# Reshaping a nanobody interface against a STAS/SEC14 domain-containing protein

Target sequence: MPAAQDQPSFHFDVDVDLGVLCVTLRGFWTLETVERYTAALLAHAAVRASDPPLQGVLTDLRAAHLHRATVERALAEFHRRHAPRIARLAVVVRSSLEAEQAFRISVAEETRSFATVEAALQWLA

Starting nanobody sequence: QVQLVETGGGSVQAGDSLTLSCAASERLSSLFRIGWYRQVPGKEREPVAALTIVVDKTNYADSVEGRFTISRDNAKNTMYLRMSSLKPEDTAVYYCAAKKTFLGAGEYDYWGQGTQVTVSS

Computed backbone of the complex, before any changes:
């Protein structure tokens, strides 16, 4: 049975107590996935326009496959053009390859990789 | 399944102090967050205070900051809410709530039955 982590998807959630945007990515992404994701990010930012600024972002990549080069470039370009100023981005990964790809995509002032959500949250707090 | 039992509610006069307890059926360290909500009849529940266990961080609603304090006793699996300088507008049913994991359905997965706090002028 194909596992749910193979279907491309994403989820956003804001933890208001920590001031952290939590992004979970899953599956093997395509350019169509990037278009849906980036539109959803812009819509989410518009809804939050009057909310307090976030202190950081946690992106959980453990259920995502390493992106193809075309997907990586599309994400990197979107973030350069549209990303709000973010002081800290924590990425939760299973391997250094995923971490290196995330670092190439990131525009945050400080980006770090972690093996667990708990360690990432401790750094972001 | 986390069970939460609130105790310590009651009637007091404005300016008094009161401490609520929330006993959990498992270790507090197994929870992501535990906290307090309150509800006045006819209004929605509102957050009062929360403790994010993994980072040992407390948050308070603006209306109670400086007057209310969360603490815990890990050996007893119990969280406390110390309420000082109580006002009539603090009158409500107070609920303990817990979230087991950082990612998951809903903001809080488990709720107690509530305890009444009444503050007379």
């Amino acid at each position: 049975m194909p596992a749910a982590q193979d279907q491309p998807s994403f989820h956003f959630d804001v933890d208001v107590d920590l001031g952290v945007l939590c992004v979970t990515l899953r599956g093997f992404w395509t350019l169509e996935t990037v278009e849906r994701y980036t539109a959803a990010l812009l819509a989410h930012a518009a809804v939050r326009a009057s909310d307090p600024p976030l202190q950081g972002v946690l992106t959980d990549l453990r259920a995502a496959h390493l992106h193809r080069a075309t997907v990586e470039r599309a994400l990197a370009e979107f973030h350069r053009r549209h990303a709000p100023r973010i002081a800290r981005l924590a990425v939760v990964v299973r391997s250094s390859l995923e971490a290196e790809q995330a670092f190439r995509i990131s525009v945050a002032e400080e980006t770090r990789s972690f093996a667990t959500v708990e360690a990432a949250l401790q750094w972001l707090a | 399944q986390v069970q939460l039992v609130e105790t310590g509610g009651g009637s007091v006069q404005a300016g008094d102090s009161l401490t609520l307890s929330c006993a959990a059926s498992e270790r507090l360290s197994s929870l992501f967050r535990i906290g307090w909500y309150r509800q006045v009849p006819g209004k929605e529940r509102e957050p009062v205070a929360a403790l994010t266990i993994v980072v040992d961080k407390t948050n308070y609603a603006d209306s109670v900051e400086g007057r209310f304090t969360i603490s815990r006793d890990n050996a007893k699996n119990t969280m406390y809410l110390r309420m000082s300088s109580l006002k009539p507008e603090d009158t409500a049913v107070y609920y303990c709530a817990a979230k087991k994991t950082f990612l998951g359905a809903g903001e809080y997965d488990y709720w107690g039955q509530g305890t009444q706090v009444t503050v007379s002028s």

The site on the target, a STAS/SEC14 domain-containing protein, combined acidic and nonpolar surfaces. Target D15, on a strand, and D17, in a loop, supplied negative charge. Nearby lay target L18, C22 and a helical stretch bearing V117, E118, L121 and Q122, followed by A125. The nanobody approached with all three complementarity-determining regions (CDRs).

All structures and binding changes here were computed rather than measured, reflecting how a model judged each variant's predicted interface. Residues are numbered sequentially along each chain, not by an antibody scheme. Every edit was made to the binder, and each step began from the best design so far, called the template.

## The contacts of the three loops

Step 1 was R33P/N59G/F102V. In CDR1, R33 had formed salt bridges with target D15 and D17. N59 in CDR2 had rested against target D17, and F102 in CDR3 against target D15, C22, V117 and L121. With these edits in place, the binder was predicted to fall far short of the template. It could not be placed reliably, plausibly because a positive charge and an aromatic surface had been removed together.

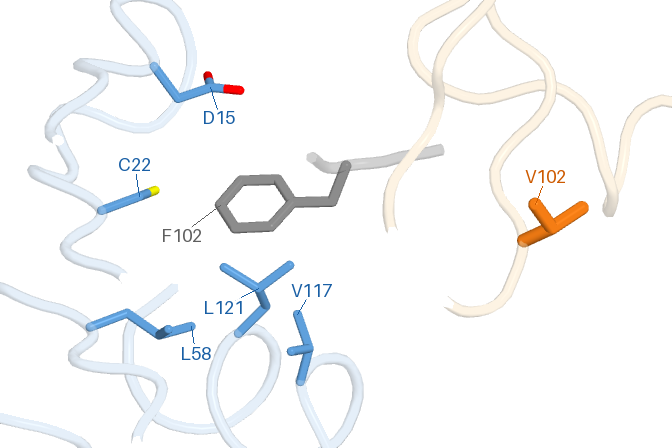
F102V, overlaid on the template's pose near target D15, C22, V117 and L121, with the old side chain gray, the new one orange and target residues blue. Only one of the repeated predictions is pictured each time, with dashes for its possible hydrogen bonds; some don't hold up in repeat predictions, and the text doesn't count them.

Step 2 was F32M/R33T/V54A. Beside the salt-bridging R33, binder F32 had touched target L121, while V54 had met target E118 and made a backbone hydrogen bond to target Q122. Given these edits, the model expected greatly diminished binding. No dependable arrangement emerged. Loss of the charge at position 33 was again a possible cause, though not an isolated one.

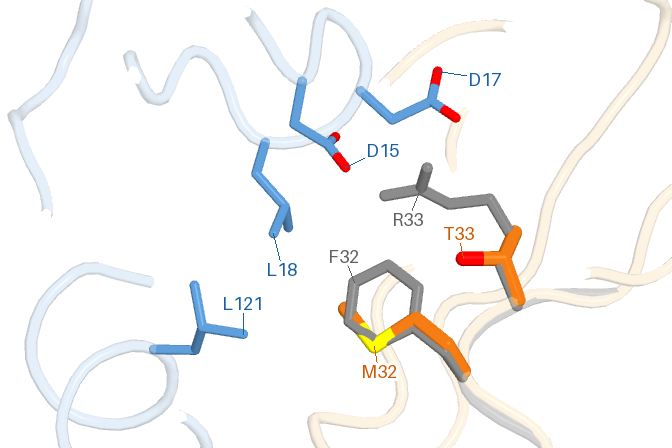
F32M and R33T, overlaid on the template's pose near target D15, D17, L18 and L121.

Step 3 was T52L/V54Y/F102Y. Binder T52 had lain against target L18, V54 against the target helix, and F102 between the target's strands and helix. The prediction for this combination was strongly unfavorable. The binding geometry was uncertain, but all three side chains had grown, which suggested crowding.

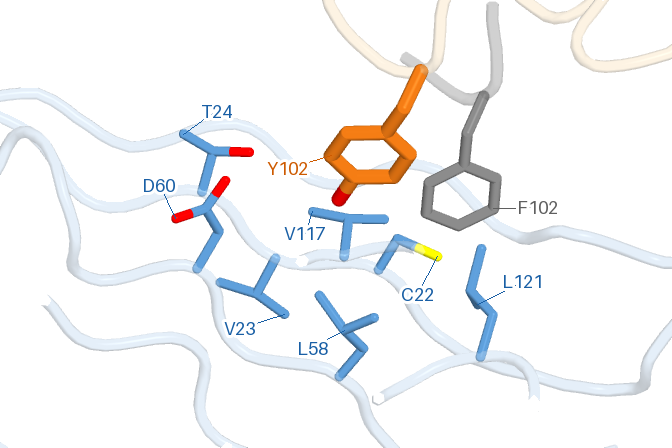
F102Y among target C22, T24, L58, D60, V117 and L121.

## The target's strands and acidic residues

Step 4 was L103P, at a CDR3 residue that had touched target C22. Relative to the template, L103P seemed in the model to favor complex formation, and it was carried forward. P103 kept the contact with target C22 and also reached target D13. Proline restricts the backbone, so it may have held the loop in a shape suited to the strands.

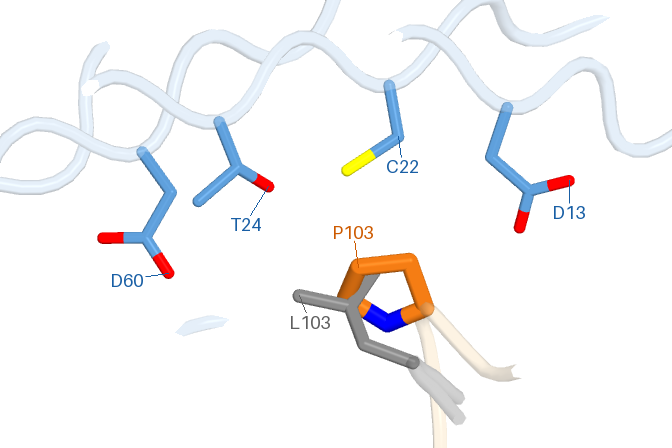
L103P beside target D13, C22, T24 and D60.

Step 5 was R33K/F102W. R33 had paired with target D15 and D17, and F102 had covered target D15, C22, V117 and L121. With both edits in place, the binder was predicted to outperform the template, and it became the new one.

K33 preserved both salt bridges. W102 gave up target V117 but spread onto target D13, V14 and V20 and hydrogen-bonded to D13, while binder F32 shifted from target L121 to D15. Tryptophan offers a broader ring than phenylalanine and an NH donor, which probably suited this partly acidic patch, although neither edit was tested alone.

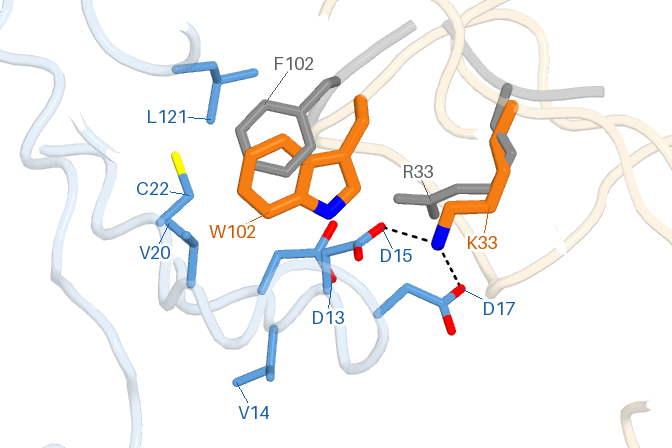
F102W and R33K with target D13, V14, D15, D17, V20, C22 and L121.

Step 6 was F32L/V55I/N59P. F32 had touched target D15, and V55 had nestled against target L121, Q122 and A125. N59 had contacted target D17 and hydrogen-bonded to its backbone. Given these edits, the model expected much weaker binding. It found no convincing complex. Proline cannot replace asparagine's hydrogen-bonding amide, but the altered shapes at 32 and 55 could also have mattered.

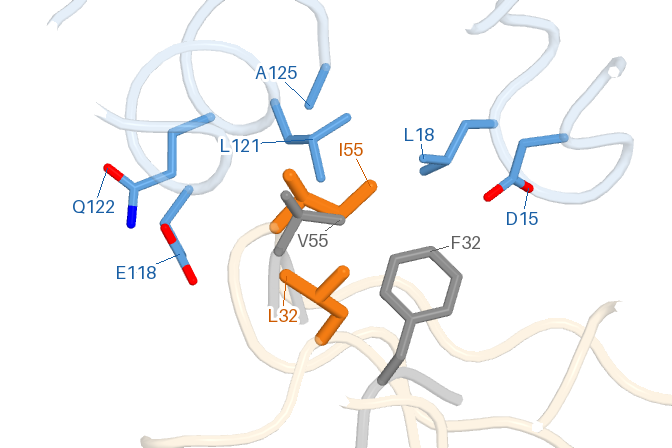
V55I and F32L near target D15, L18, L121, Q122 and A125.

Step 7 was P103V/G104L. P103 had sat against target D13 and C22, and G104 had made a backbone hydrogen bond to target D13. The computed effect was highly unfavorable.

V103 had no consistent partner, whereas L104 leaned on target D13 and C22 and made a backbone hydrogen bond to target H11. Binder W102 lost its hydrogen bond to target D13 and picked up target L58 and D60. The loop appeared to have shifted, perhaps because its earlier shape relied on proline's rigidity or on backbone angles most accessible to glycine.

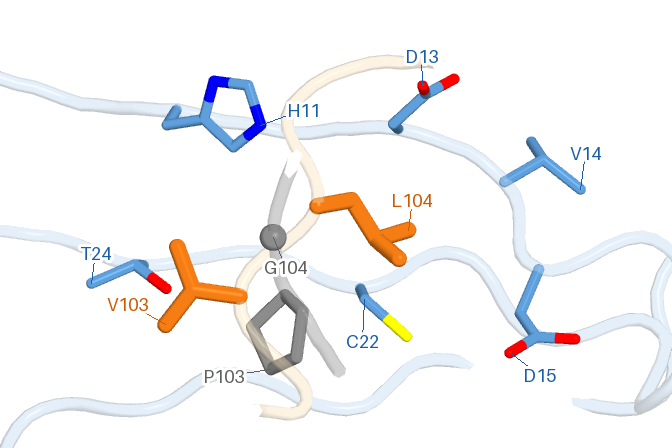
G104L and P103V beside target H11, D13, C22 and T24.

Step 8 was T52E/N59R/P103V, at residues that had touched target L18, D17, and the D13 and C22 pair, respectively. Relative to the template, these edits were predicted to disfavor complex formation severely. Without a trustworthy structure the cause remained open, though a glutamate near the target's acidic loop may have been repelled.

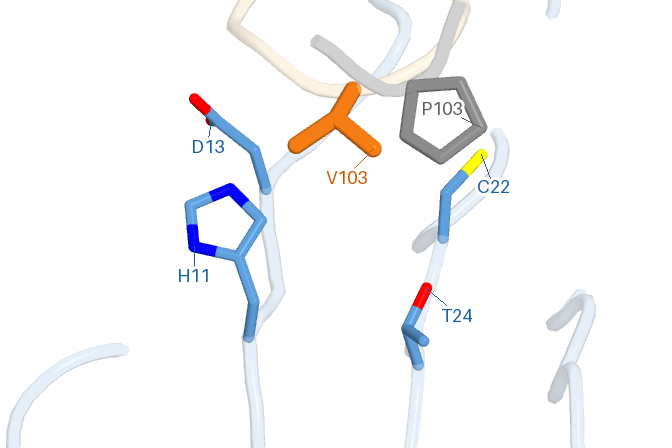
P103V with target H11, D13, C22 and T24.

Step 9 was V54N/W102V. V54 had touched target E118, and W102 had stretched from target D13 across the strands to L121. With this pair in place, the binder underperformed the template in the prediction.

N54 hydrogen-bonded to the backbone of target E118 and made a backbone hydrogen bond to target Q122. V102, however, reached only target C22 and V117, and binder P103 lost target C22. The new polar contacts probably could not make up for the missing indole ring.

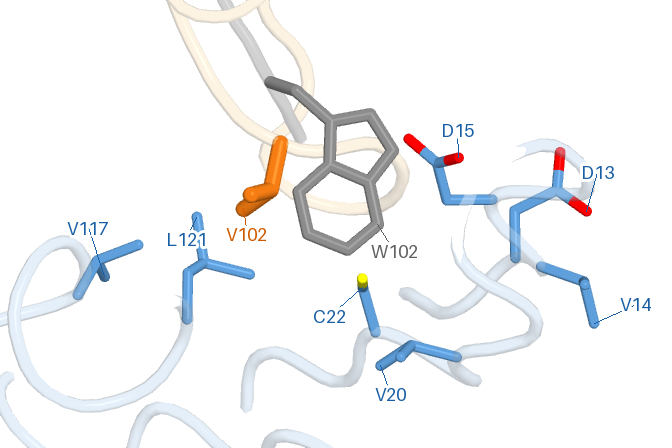
W102V amid target D13, V14, D15, V20, C22, V117 and L121.

Step 10 was T52F/N59L/P103R. T52 and N59 had held the target loop at L18 and D17, while P103 had met target D13 and C22. Given these edits, the model expected binding to drop sharply. The binder's position was unresolved. Added bulk at 52, a lost hydrogen bond at 59 and a looser CDR3 were all plausible contributors.

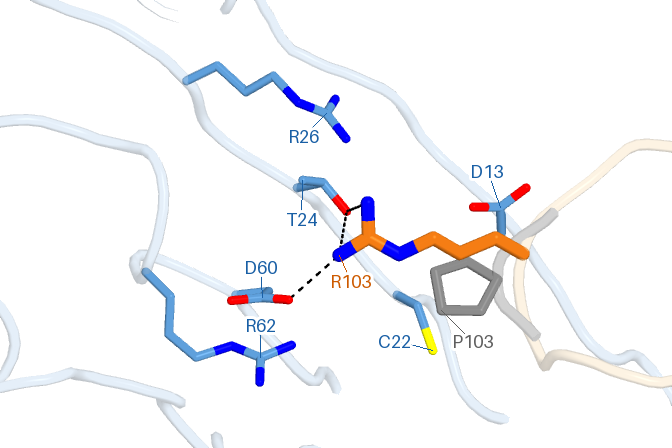
P103R near target D13, C22, T24, R26, D60 and R62.

## Around the target's loop and helix

Step 11 was F32Y/V54T/G106S. F32 had touched target D15 and V54 target E118, while G106 in CDR3 had made no lasting contact. The predicted effect was favorable, and all three edits entered the template.

Y32 hydrogen-bonded to target D15 and touched both that residue and target L121. T54 stayed on target E118, and S106 still had no regular partner. Binder V55 and K57 gained contact with target L18, while K33 lay less closely against target D17 but kept both salt bridges. The tyrosine hydroxyl, a good partner for a carboxylate, offered the simplest explanation, but its share could not be separated from the other edits.

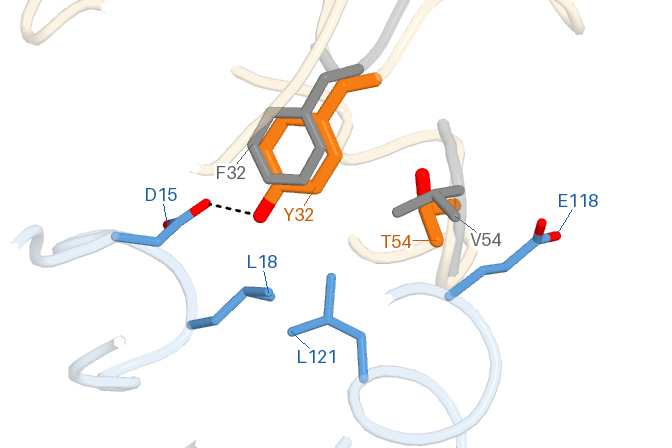
F32Y and V54T with target D15, L18, E118 and L121.

Step 12 was V55Y, at a residue that had sat among target L18, L121, Q122 and A125. Relative to the template, V55Y seemed in the model to disfavor complex formation strongly. No reliable placement remained. This single edit suggested that the largely nonpolar niche accommodated valine but not a long ring with a polar tip.

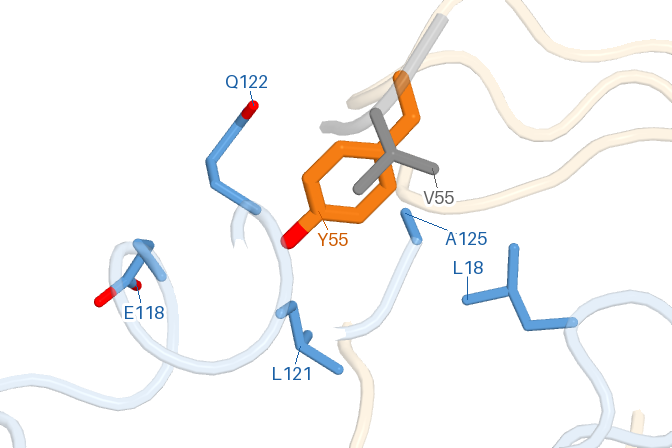
V55Y among target L18, E118, L121, Q122 and A125.

Step 13 was Y32F/K33R/T52I. Y32 had hydrogen-bonded to target D15, K33 had paired with target D15 and D17, and T52 had touched target L18. With these edits in place, the binder was predicted to perform far below the template. Its contacts could not be assigned with confidence. Two edits restored residues compatible with the starting complex, casting suspicion on T52I, although the reversions may also have been costly.

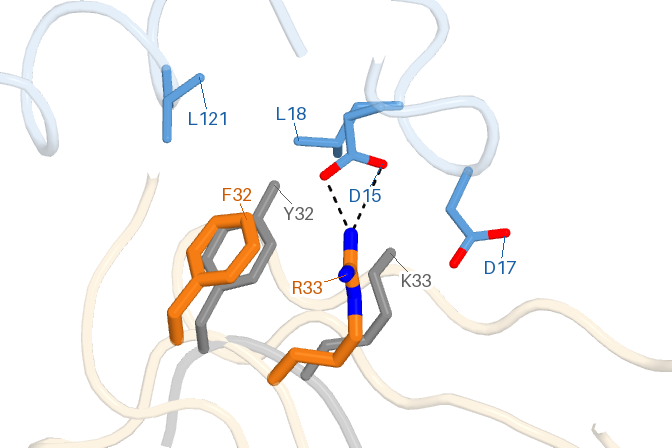
Y32F and K33R beside target D15, D17, L18 and L121.

Step 14 was T52L/G104V. T52 had rested on target L18, and G104 had made its backbone hydrogen bond to target D13. Given this pair, the model expected much poorer binding.

L52 met target D17 instead, and binder V55 and K57 lost target L18. V104 only grazed target D13, to which binder W102 no longer hydrogen-bonded. The larger side chains seemed to have unseated both CDR2 and CDR3.

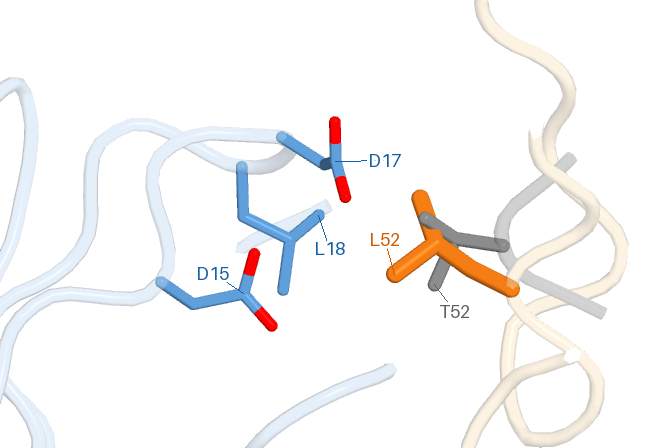
T52L next to target D15, D17 and L18.

Step 15 was K33P/T52R/A105W. K33 had bridged target D15 and D17, T52 had contacted target L18, and A105 had lacked a stable partner. The modelled result was very unfavorable. No clear binding mode appeared, so the new arginine apparently could not stand in for the lost lysine in this combination.

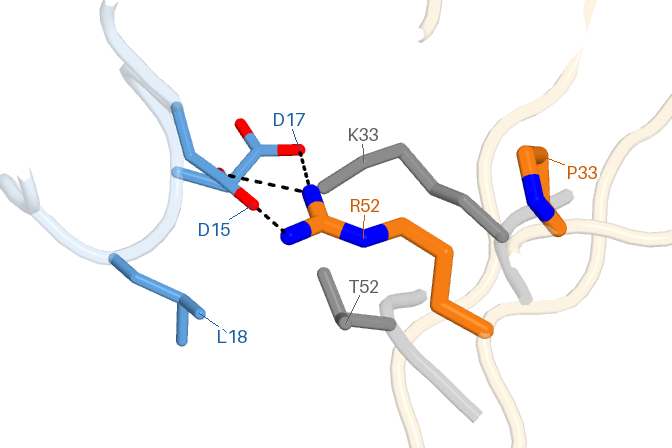
T52R and K33P near target D15, D17 and L18.

Step 16 was Y32M/T52Y. Y32 had engaged target D15 and L121, and T52 target L18. Relative to the template, the pair was predicted to hinder complex formation greatly. The structure was too uncertain to show why, but methionine lacks tyrosine's hydroxyl, and position 52 had again grown.

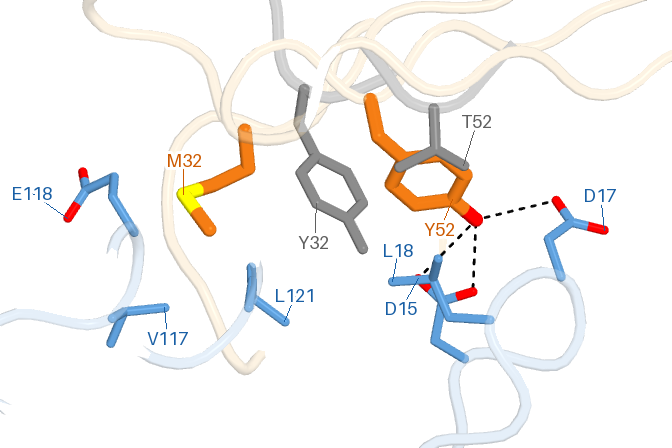
T52Y and Y32M with target D15, D17, L18 and L121.

Step 17 was V55E, replacing the valine that had touched target L18, L121, Q122 and A125. With V55E in place, the binder was predicted to trail the template by a wide margin. It found no well-defined position. Burying a charge against leucines is costly, and glutamate, like tyrosine, was probably too long and polar for this niche.

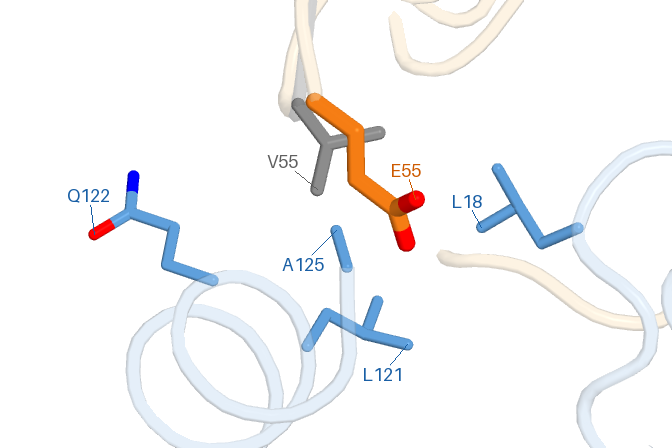
V55E, overlaid on the template's pose near target L18, L121, Q122 and A125.

## The interface as a whole

The best design came from step 11 and carried F32Y/R33K/V54T/F102W/L103P/G106S. Its interface was modelled with confidence, and its predicted binding was far better than that of the starting nanobody.

Final sequence: QVQLVETGGGSVQAGDSLTLSCAASERLSSLYKIGWYRQVPGKEREPVAALTITVDKTNYADSVEGRFTISRDNAKNTMYLRMSSLKPEDTAVYYCAAKKTWPGASEYDYWGQGTQVTVSS

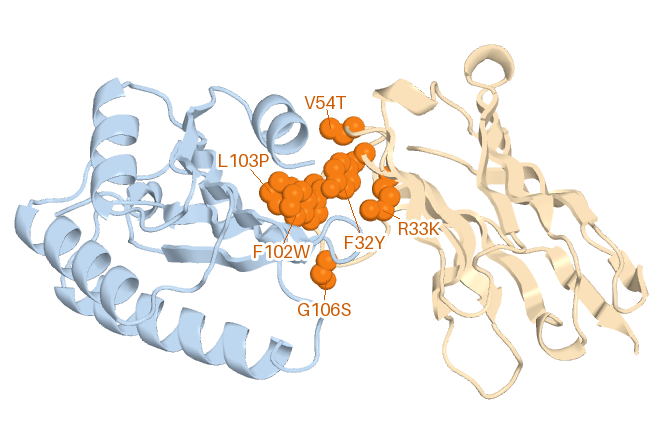
The whole final complex, with the target pale blue, the binder pale orange and side chains that differ from the start as orange spheres.

Against the target's strands, the predictions favored a broad aromatic side chain with a hydrogen-bond donor at binder position 102, followed by proline and glycine. All three residues engaged target D13, and L103P was the only gain traced to a single edit. At target D15 and D17, they favored a positive charge at binder position 33, lysine in the best design, supported by hydrogen bonds from binder Y32 and N59. Toward target L18 and the helix, they favored compact binder side chains: threonine at 52, threonine or valine at 54, and nonpolar valine at 55.

The clearest edits to avoid were V55Y and V55E, each of which sharply reduced predicted binding on its own. The predictions also went against every variant that enlarged binder T52 or G104, removed the charge at 33, replaced N59 or P103, or put valine at 102. Those edits always came with others, so their individual costs remained inferences.